Designing a minibinder against a Streptomyces MazG-like protein

The binder covered a mostly helical surface of its target, a MazG-like family protein from Streptomyces. This surface offered a patch of leucines, a run of acidic side chains with a lysine among them, and a tryptophan on another helix. All structures and effects on binding described here were computed predictions, and none was measured in a laboratory.

Target sequence: MDGATWDGVHKLRDWLDSEGQAAAGDVRLLRVLKIGEEFGEAAEAITGVLGANPRKGNSHDWQDVEKELSDVIVTAMVALATITTDAAKVLDERVEHLIVRARGEELPETGTSDGVHSSE

Starting binder, 72 residues with three helices: GPRRRLEEMARKIDAKRARVVELMRQSPDPAAVARRHGAHLGRKARELRRFVEENLDPDDPEIRRLIIRFII

This is the structural model for those sequences.
């Protein structure tokens, strides 16, 4: 587990709690909804890179995509930390599960990935 | 002024979020509700962030609080 990253996520959650987000009703539902908000921003950044808007899509737009993906990741981590006190463990176990599924349940067709290193 | 406009934009987004949360509770398909409304709310939050960058001081503590609360 990257302790510095999860420490920052927990500080953000605590700060958001202290700023009164409870007025939005069930904060767990709110924080899951906010993942959708950030995904929308990431999708628009991709559109700006890939040809629906080539006038904006120079090499710097991939930096915009990096920013929006980072926002999606942090927002999802905050939502998970809102739901459980063991967010880092839940995430680690989920990653392990998906690695096992990709290697042990390889379909006859396609869709598997090999060679994943266990760093992280 | 710009602060009052910012507060109005923030209140509208917060109200829309509250309505969407209630729709999710009532829906037989909460994921579809979240997917449908999340992108729109994201665009509104982006408009608010852009408004701040263009019209206000993002280092002002009150403005920073709103940016983080409603835009992240």

In the starting model, binder helix 1 lay against target L29, L30 and L33, helix 2 ran past target E37, E41 and E44, and helix 3 reached target W15 and E19. Every substitution was made in the binder, and each variant was compared with the baseline, meaning the best design up to that point.

Variant 1. R17→I, V21→A and R46→K were made together. R17 had packed against target L30 and K34 and formed a salt bridge with E37, V21 had touched target L29 and L30, and R46 had paired with target E41 and E44. The variant ranked worse and was dropped. It could not be placed reliably on the target, so its contacts were unknown, although losing a charge pair and trimming a nonpolar side chain were plausible costs.

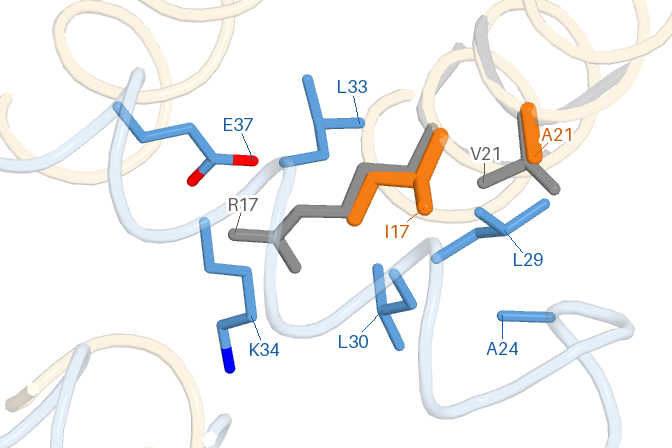
R17→I and V21→A overlaid on the baseline pose near target L29, L30, K34 and E37, with old side chains gray, new ones orange and target residues blue. Each close-up shows one of several predicted models, with close polar atoms joined by dashes; the discussion ignores those that don't recur across predictions.

Variant 2. V21→D changed the valine resting on target L29 and L30, while R43→K changed a residue joined to target E41 by a backbone hydrogen bond. The predicted effect was negative, and no dependable binding geometry emerged. A carboxylate is costly to strip of water beside leucines, which made D21 the likelier culprit.

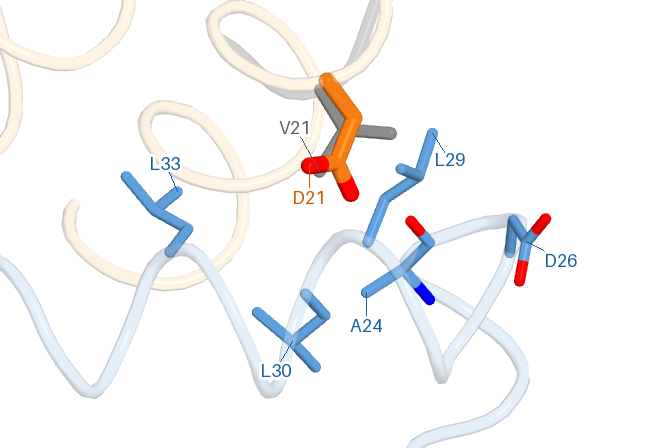
V21→D overlaid on the baseline pose, beside target D26, L29, L30 and L33.

Variant 3. V21→T, again at the contact with target L29 and L30, was paired with A39→M, where alanine had only grazed target G36 and G40. The ranking hardly moved, and the baseline stayed. T21 kept both leucine contacts, probably because threonine shares valine's branched shape, and M39 rested on target G40.

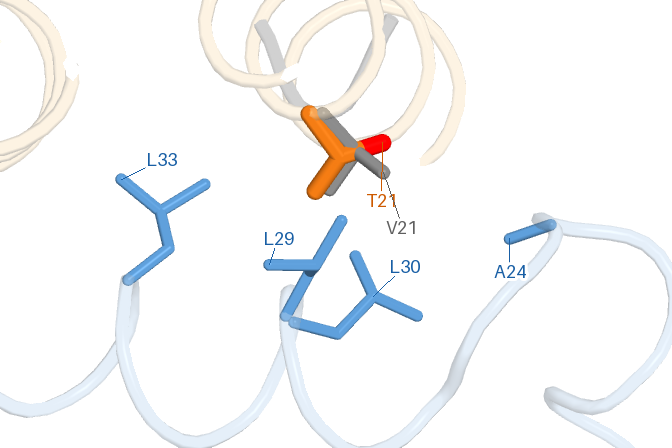
V21→T with target A24, L29, L30 and L33.

Variant 4. This variant combined A34→W, R46→N and R69→Y. A34 had scarcely reached target L33, R46 had formed salt bridges with target E41 and E44, and R69 had made a backbone hydrogen bond to target K34. Predicted affinity was about the same, so none was kept. W34 spread over target V32, L33, I35 and G36, and Y69 added packing on target W15, E19 and Q21, but N46 lost both salt bridges. Gains and losses may have cancelled.

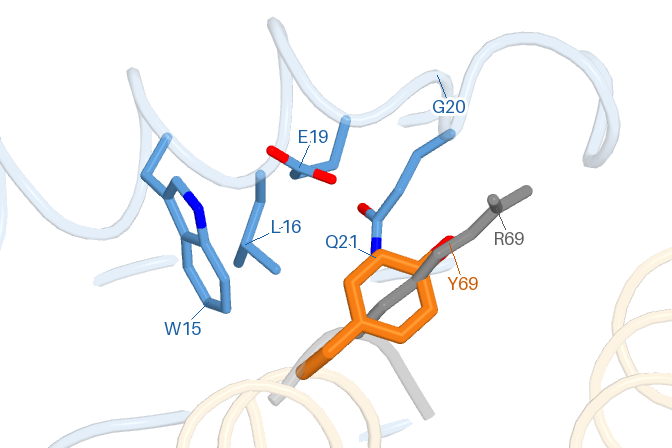
R69→Y with target W15, E19 and Q21.

Variant 5. V21→I enlarged the side chain on target L29 and L30, and L41→K replaced a leucine lying against target L33 and E37. The pair was expected to hurt binding, and the binder's placement became uncertain. Lysine might seem a good partner for target E37, but nonpolar packing on L33 may have mattered more. Crowding by the new isoleucine was also possible.

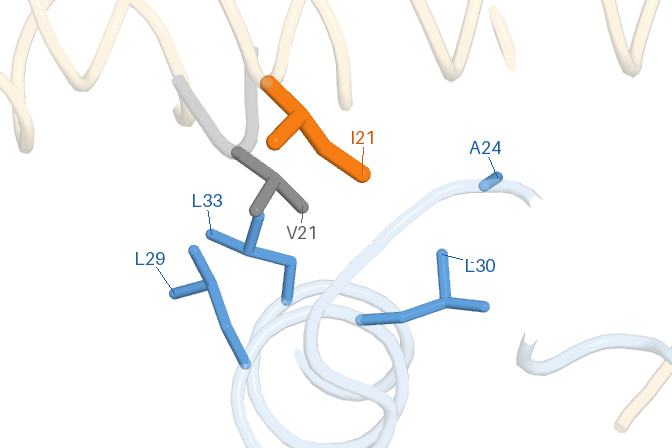
V21→I with target L29, L30 and L33.

Variant 6. A34→F alone replaced the alanine at the fringe of target L33. It ranked far better and became the baseline. F34 packed against target V32, L33 and G36, and elsewhere binder I72 gained contact with target L12. The ring probably covered nonpolar surface that alanine had left exposed. Tryptophan had reached the same patch in variant 4, where the accompanying substitutions may have masked a benefit.

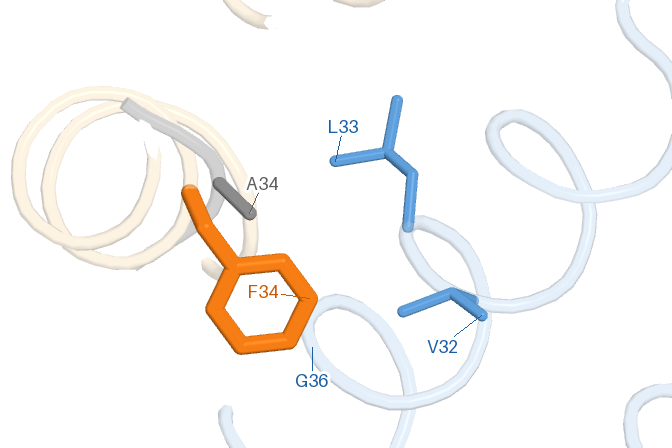
A34→F with target V32, L33 and G36.

Variant 7. G42→A, F70→Q and I71→K came next. G42 had only brushed target E37 and E41, and neither F70 nor I71 had held a steady contact. The set was expected to enhance affinity, and all three were carried forward. A42 packed on target E37 and G40, Q70 made a backbone hydrogen bond to target K34, and K71 formed salt bridges with target E38, E68 and D71. A positive charge in that acidic cluster was an attractive explanation, though this variant could not apportion the credit.

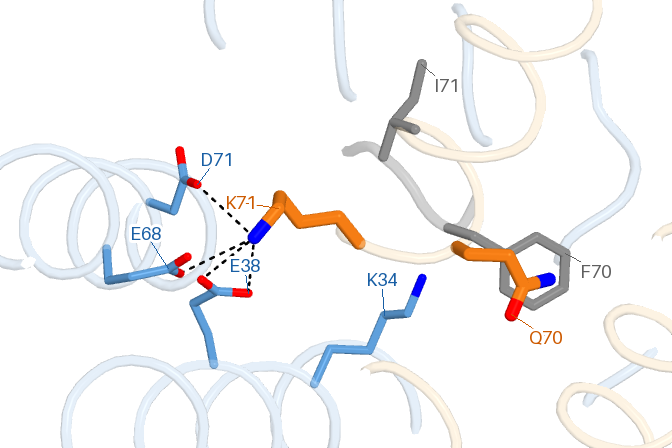
I71→K and F70→Q with target K34, E38, E68 and D71.

Variant 8. R17→M was combined with A42→Y. R17 had lain along target L30, L33 and K34 while pairing with E37, and A42 had sat against target E37 and G40. The predicted effect was strongly negative, with no trustworthy model of the complex. Methionine cannot form a salt bridge, and tyrosine may have been too large for the space alanine occupied.

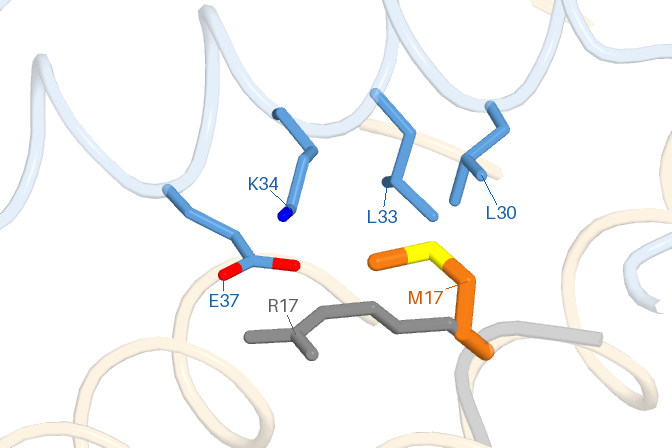
R17→M overlaid on the baseline pose, beside target L30, L33, K34 and E37.

Variant 9. I68→R, K71→I and I72→V altered the binder's C-terminal end. I68 had touched target W15, K71 had engaged the target's acidic cluster, and I72 had touched target L12 and L16. The variant ranked far worse, and its position on the target was unresolved. It probably suffered from losing the lysine's charge pairs while disturbing nonpolar contacts on either side.

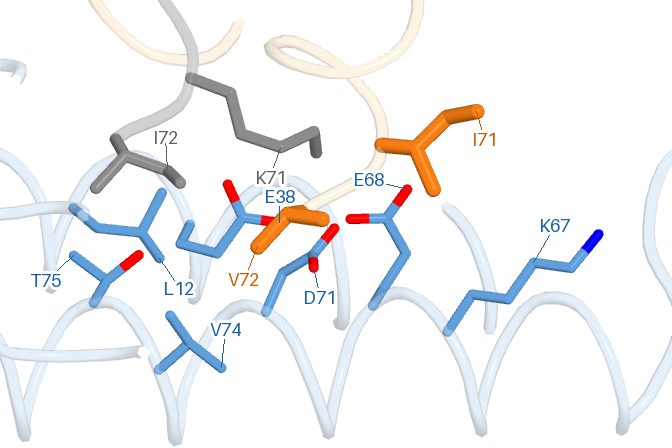
K71→I and I72→V overlaid on the baseline pose, near target L12, E38, E68 and D71.

Variant 10. A18→P changed a helix 1 residue that had made only glancing contact with target A24. It was expected to reduce affinity sharply. P18 just brushed target L30, and binder R25 lost its packing on target L29. These small contact changes hardly explained the result. Proline lacks the amide hydrogen that a helix needs, so distortion next to binder R17 was a likelier cause.

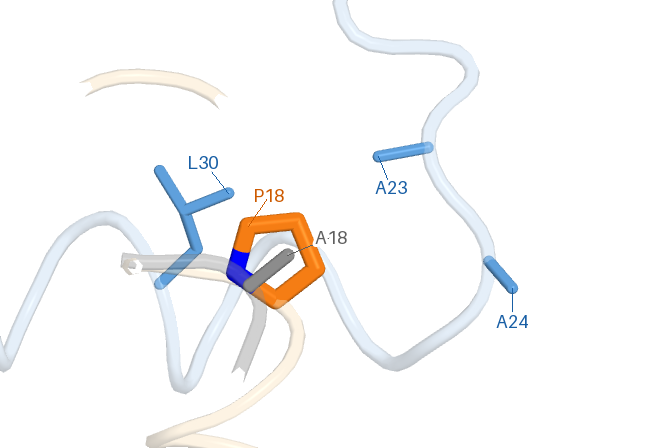
A18→P with target A23, A24 and L30.

Variant 11. K71→S alone replaced the lysine bridging target E38, E68 and D71. The predicted effect was negative. S71 made only marginal contact with target K34, E38 and T75, and the salt bridges were gone. This isolated a contribution from K71, most likely through its charge and reach.

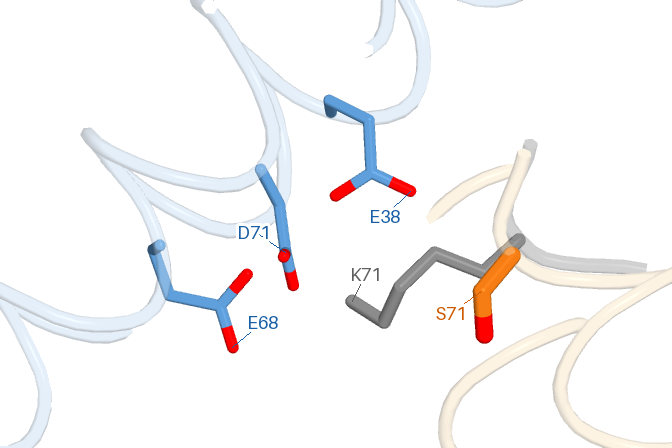
K71→S with target E38, E68 and D71.

Variant 12. K71→H changed the same lysine, together with R25→Y, where arginine had paired with target D26 and packed on L29. The two were expected to hurt considerably. Y25 still touched both residues and hydrogen-bonded to target D26, while H71 hydrogen-bonded to target E38 and D71. Tyrosine is neutral and histidine mostly so, which suggested that hydrogen bonds were poor replacements for salt bridges at one or both sites.

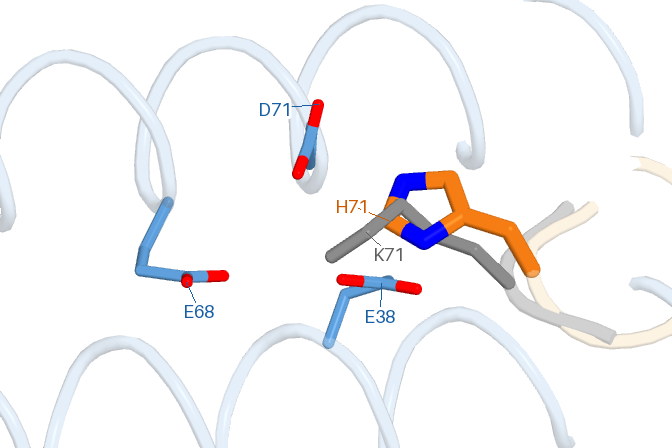
K71→H with target E38, E68 and D71.

Variant 13. F34→I and G38→A lay one turn apart on helix 2. F34 had covered target V32, L33 and G36, whereas G38 had hardly met target L33, G36 and E37. This variant ranked better and became the baseline. I34 packed only on target L33, but A38 took over the contact with target G36. Binder M24 also gained packing on target L29, while binder A42 lost target G40. The two new side chains may have shared the ring's job, with alanine also steadying the helix, but neither was tested alone.

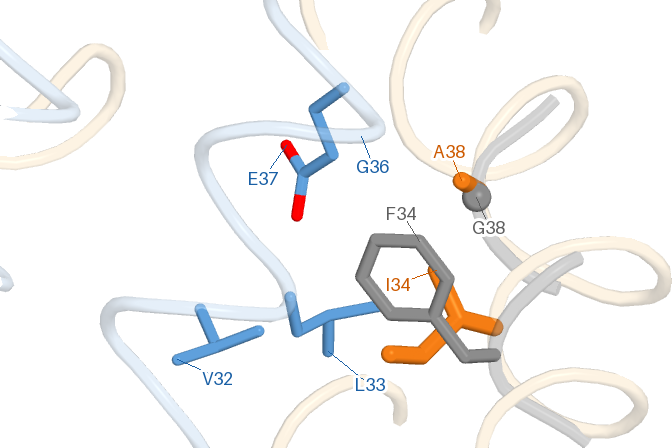
F34→I and G38→A with target V32, L33, G36 and E37.

Variant 14. R17→Q was made with N55→H. R17 had packed along target L30, L33 and K34 and paired with E37, whereas N55 had no lasting contact. A large drop in affinity was predicted, and no reliable complex was obtained. Suspicion fell on position 17, the only one of the two at the interface.

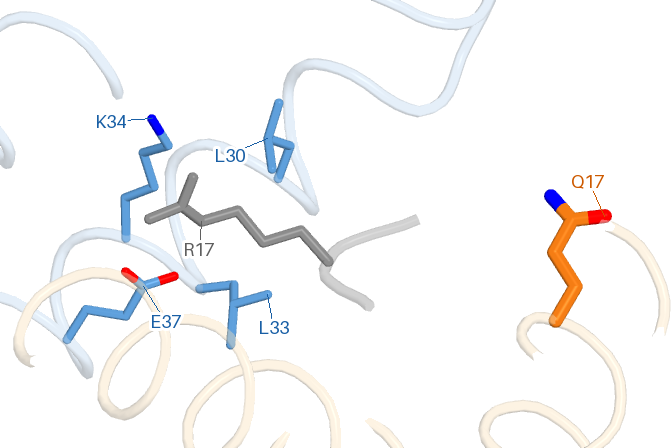
R17→Q overlaid on the baseline pose, beside target L30, L33, K34 and E37.

Variant 15. R17→T, R46→E and R69→E replaced arginines that had formed salt bridges with target E37, E41 and E19, respectively. R69 had also lain against target W15. The variant ranked far worse and had no well-defined placement. Putting glutamates opposite glutamates probably turned attraction into repulsion, although that could not be separated from the loss of R17.

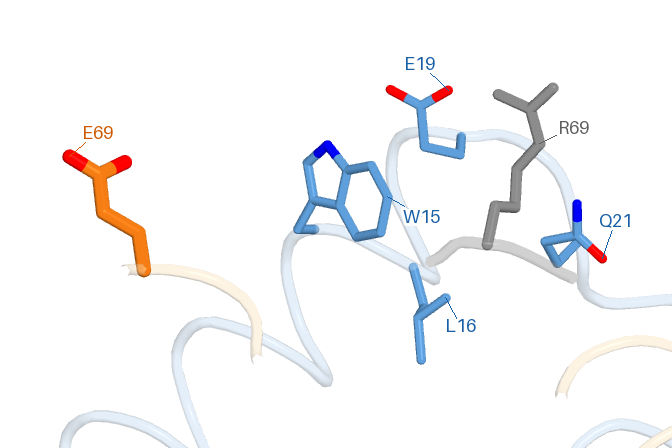
R69→E overlaid on the baseline pose, near target W15, L16, E19 and Q21.

Variant 16. R17→Q was made by itself, at the arginine spanning target L30, L33, K34 and E37. The predicted effect was strongly negative, and the binding geometry was again uncertain. This substitution was therefore enough to account for variant 14. Glutamine is shorter and uncharged, so it presumably could not both cover the leucines and pair with target E37.

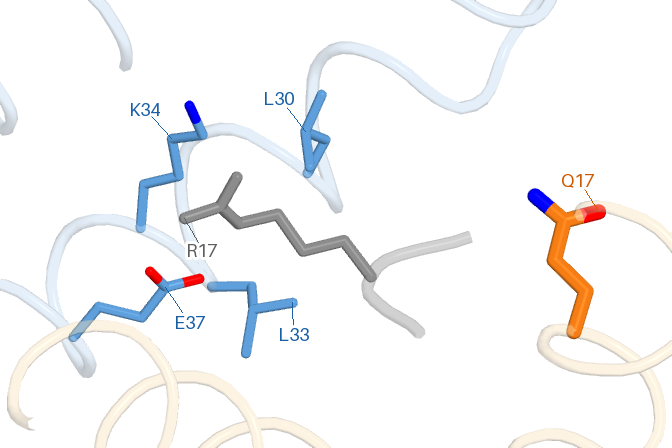
R17→Q superimposed on the baseline pose, with target L30, L33, K34 and E37.

Variant 17. E8→R, at a position with no steady target contact, accompanied R17→Q, at the partner of target E37. The combination was expected to reduce affinity greatly, and its contacts could not be assigned. An arginine elsewhere on helix 1 did not compensate, suggesting that the location of the charge mattered more than the binder's net charge.

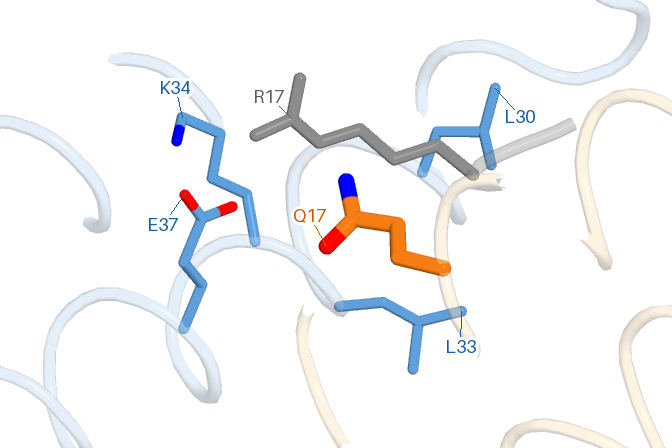
R17→Q with target L30, L33, K34 and E37.

Variant 18. R5→E reversed the charge of a helix 1 residue that had no persistent contact with the target. The predicted effect was neutral, and the baseline was retained. E5 likewise stayed clear of the target, which probably explained the tolerance.

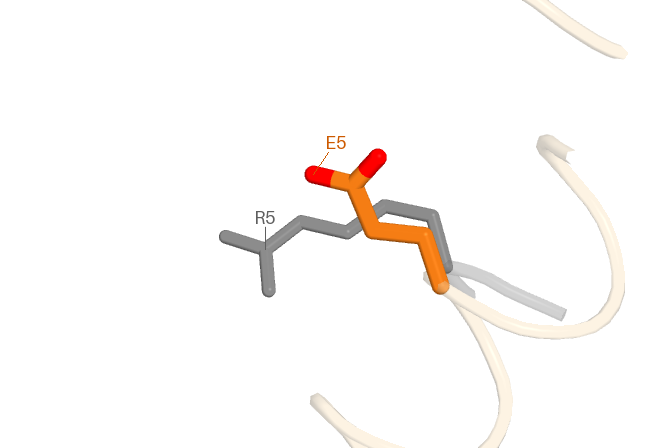
R5→E, with no target residue near enough to be drawn.

The best design overall was variant 13, which differed from the start by A34→I, G38→A, G42→A, F70→Q and I71→K. It ranked far better than the starting binder, and its interface was predicted with confidence.

Final sequence: GPRRRLEEMARKIDAKRARVVELMRQSPDPAAVIRRHAAHLARKARELRRFVEENLDPDDPEIRRLIIRQKI

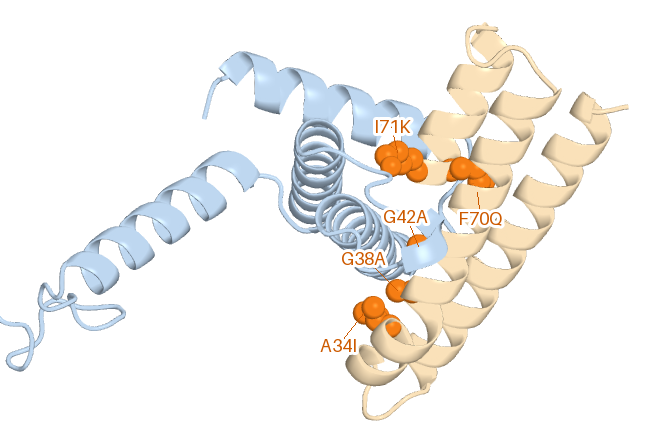
The whole final complex, with the target pale blue, the binder pale orange and the side chains that differ from the start as orange spheres.

The predictions favored long, positively charged side chains placed directly opposite the target's acidic residues. The firmest evidence was for binder R17, facing target E37, and binder K71, facing target E38, E68 and D71, since replacing either alone was expected to hurt. Binder R25 paired with target D26, binder R46 and R49 with target E41, and binder R65 and R69 with target E19, but none of these was tested singly.

The predictions also favored nonpolar cover for the target's leucine patch at L29, L30 and L33, supplied by binder V20, V21, M24, I34 and L41. Binder position 34 did well with phenylalanine, and better still with isoleucine when A38 came with it. Alanines at binder positions 38 and 42 suited the close approach to target G36 and E37, while binder I68 and I72 covered target W15, L12 and L16.

The predictions disfavored neutral replacements for binder R17 or K71 and proline within helix 1. On the weaker evidence of combined substitutions, they also argued against charges at nonpolar binder positions 21, 41 and 68, a bulky ring at position 42, and acidic side chains facing the target's glutamates.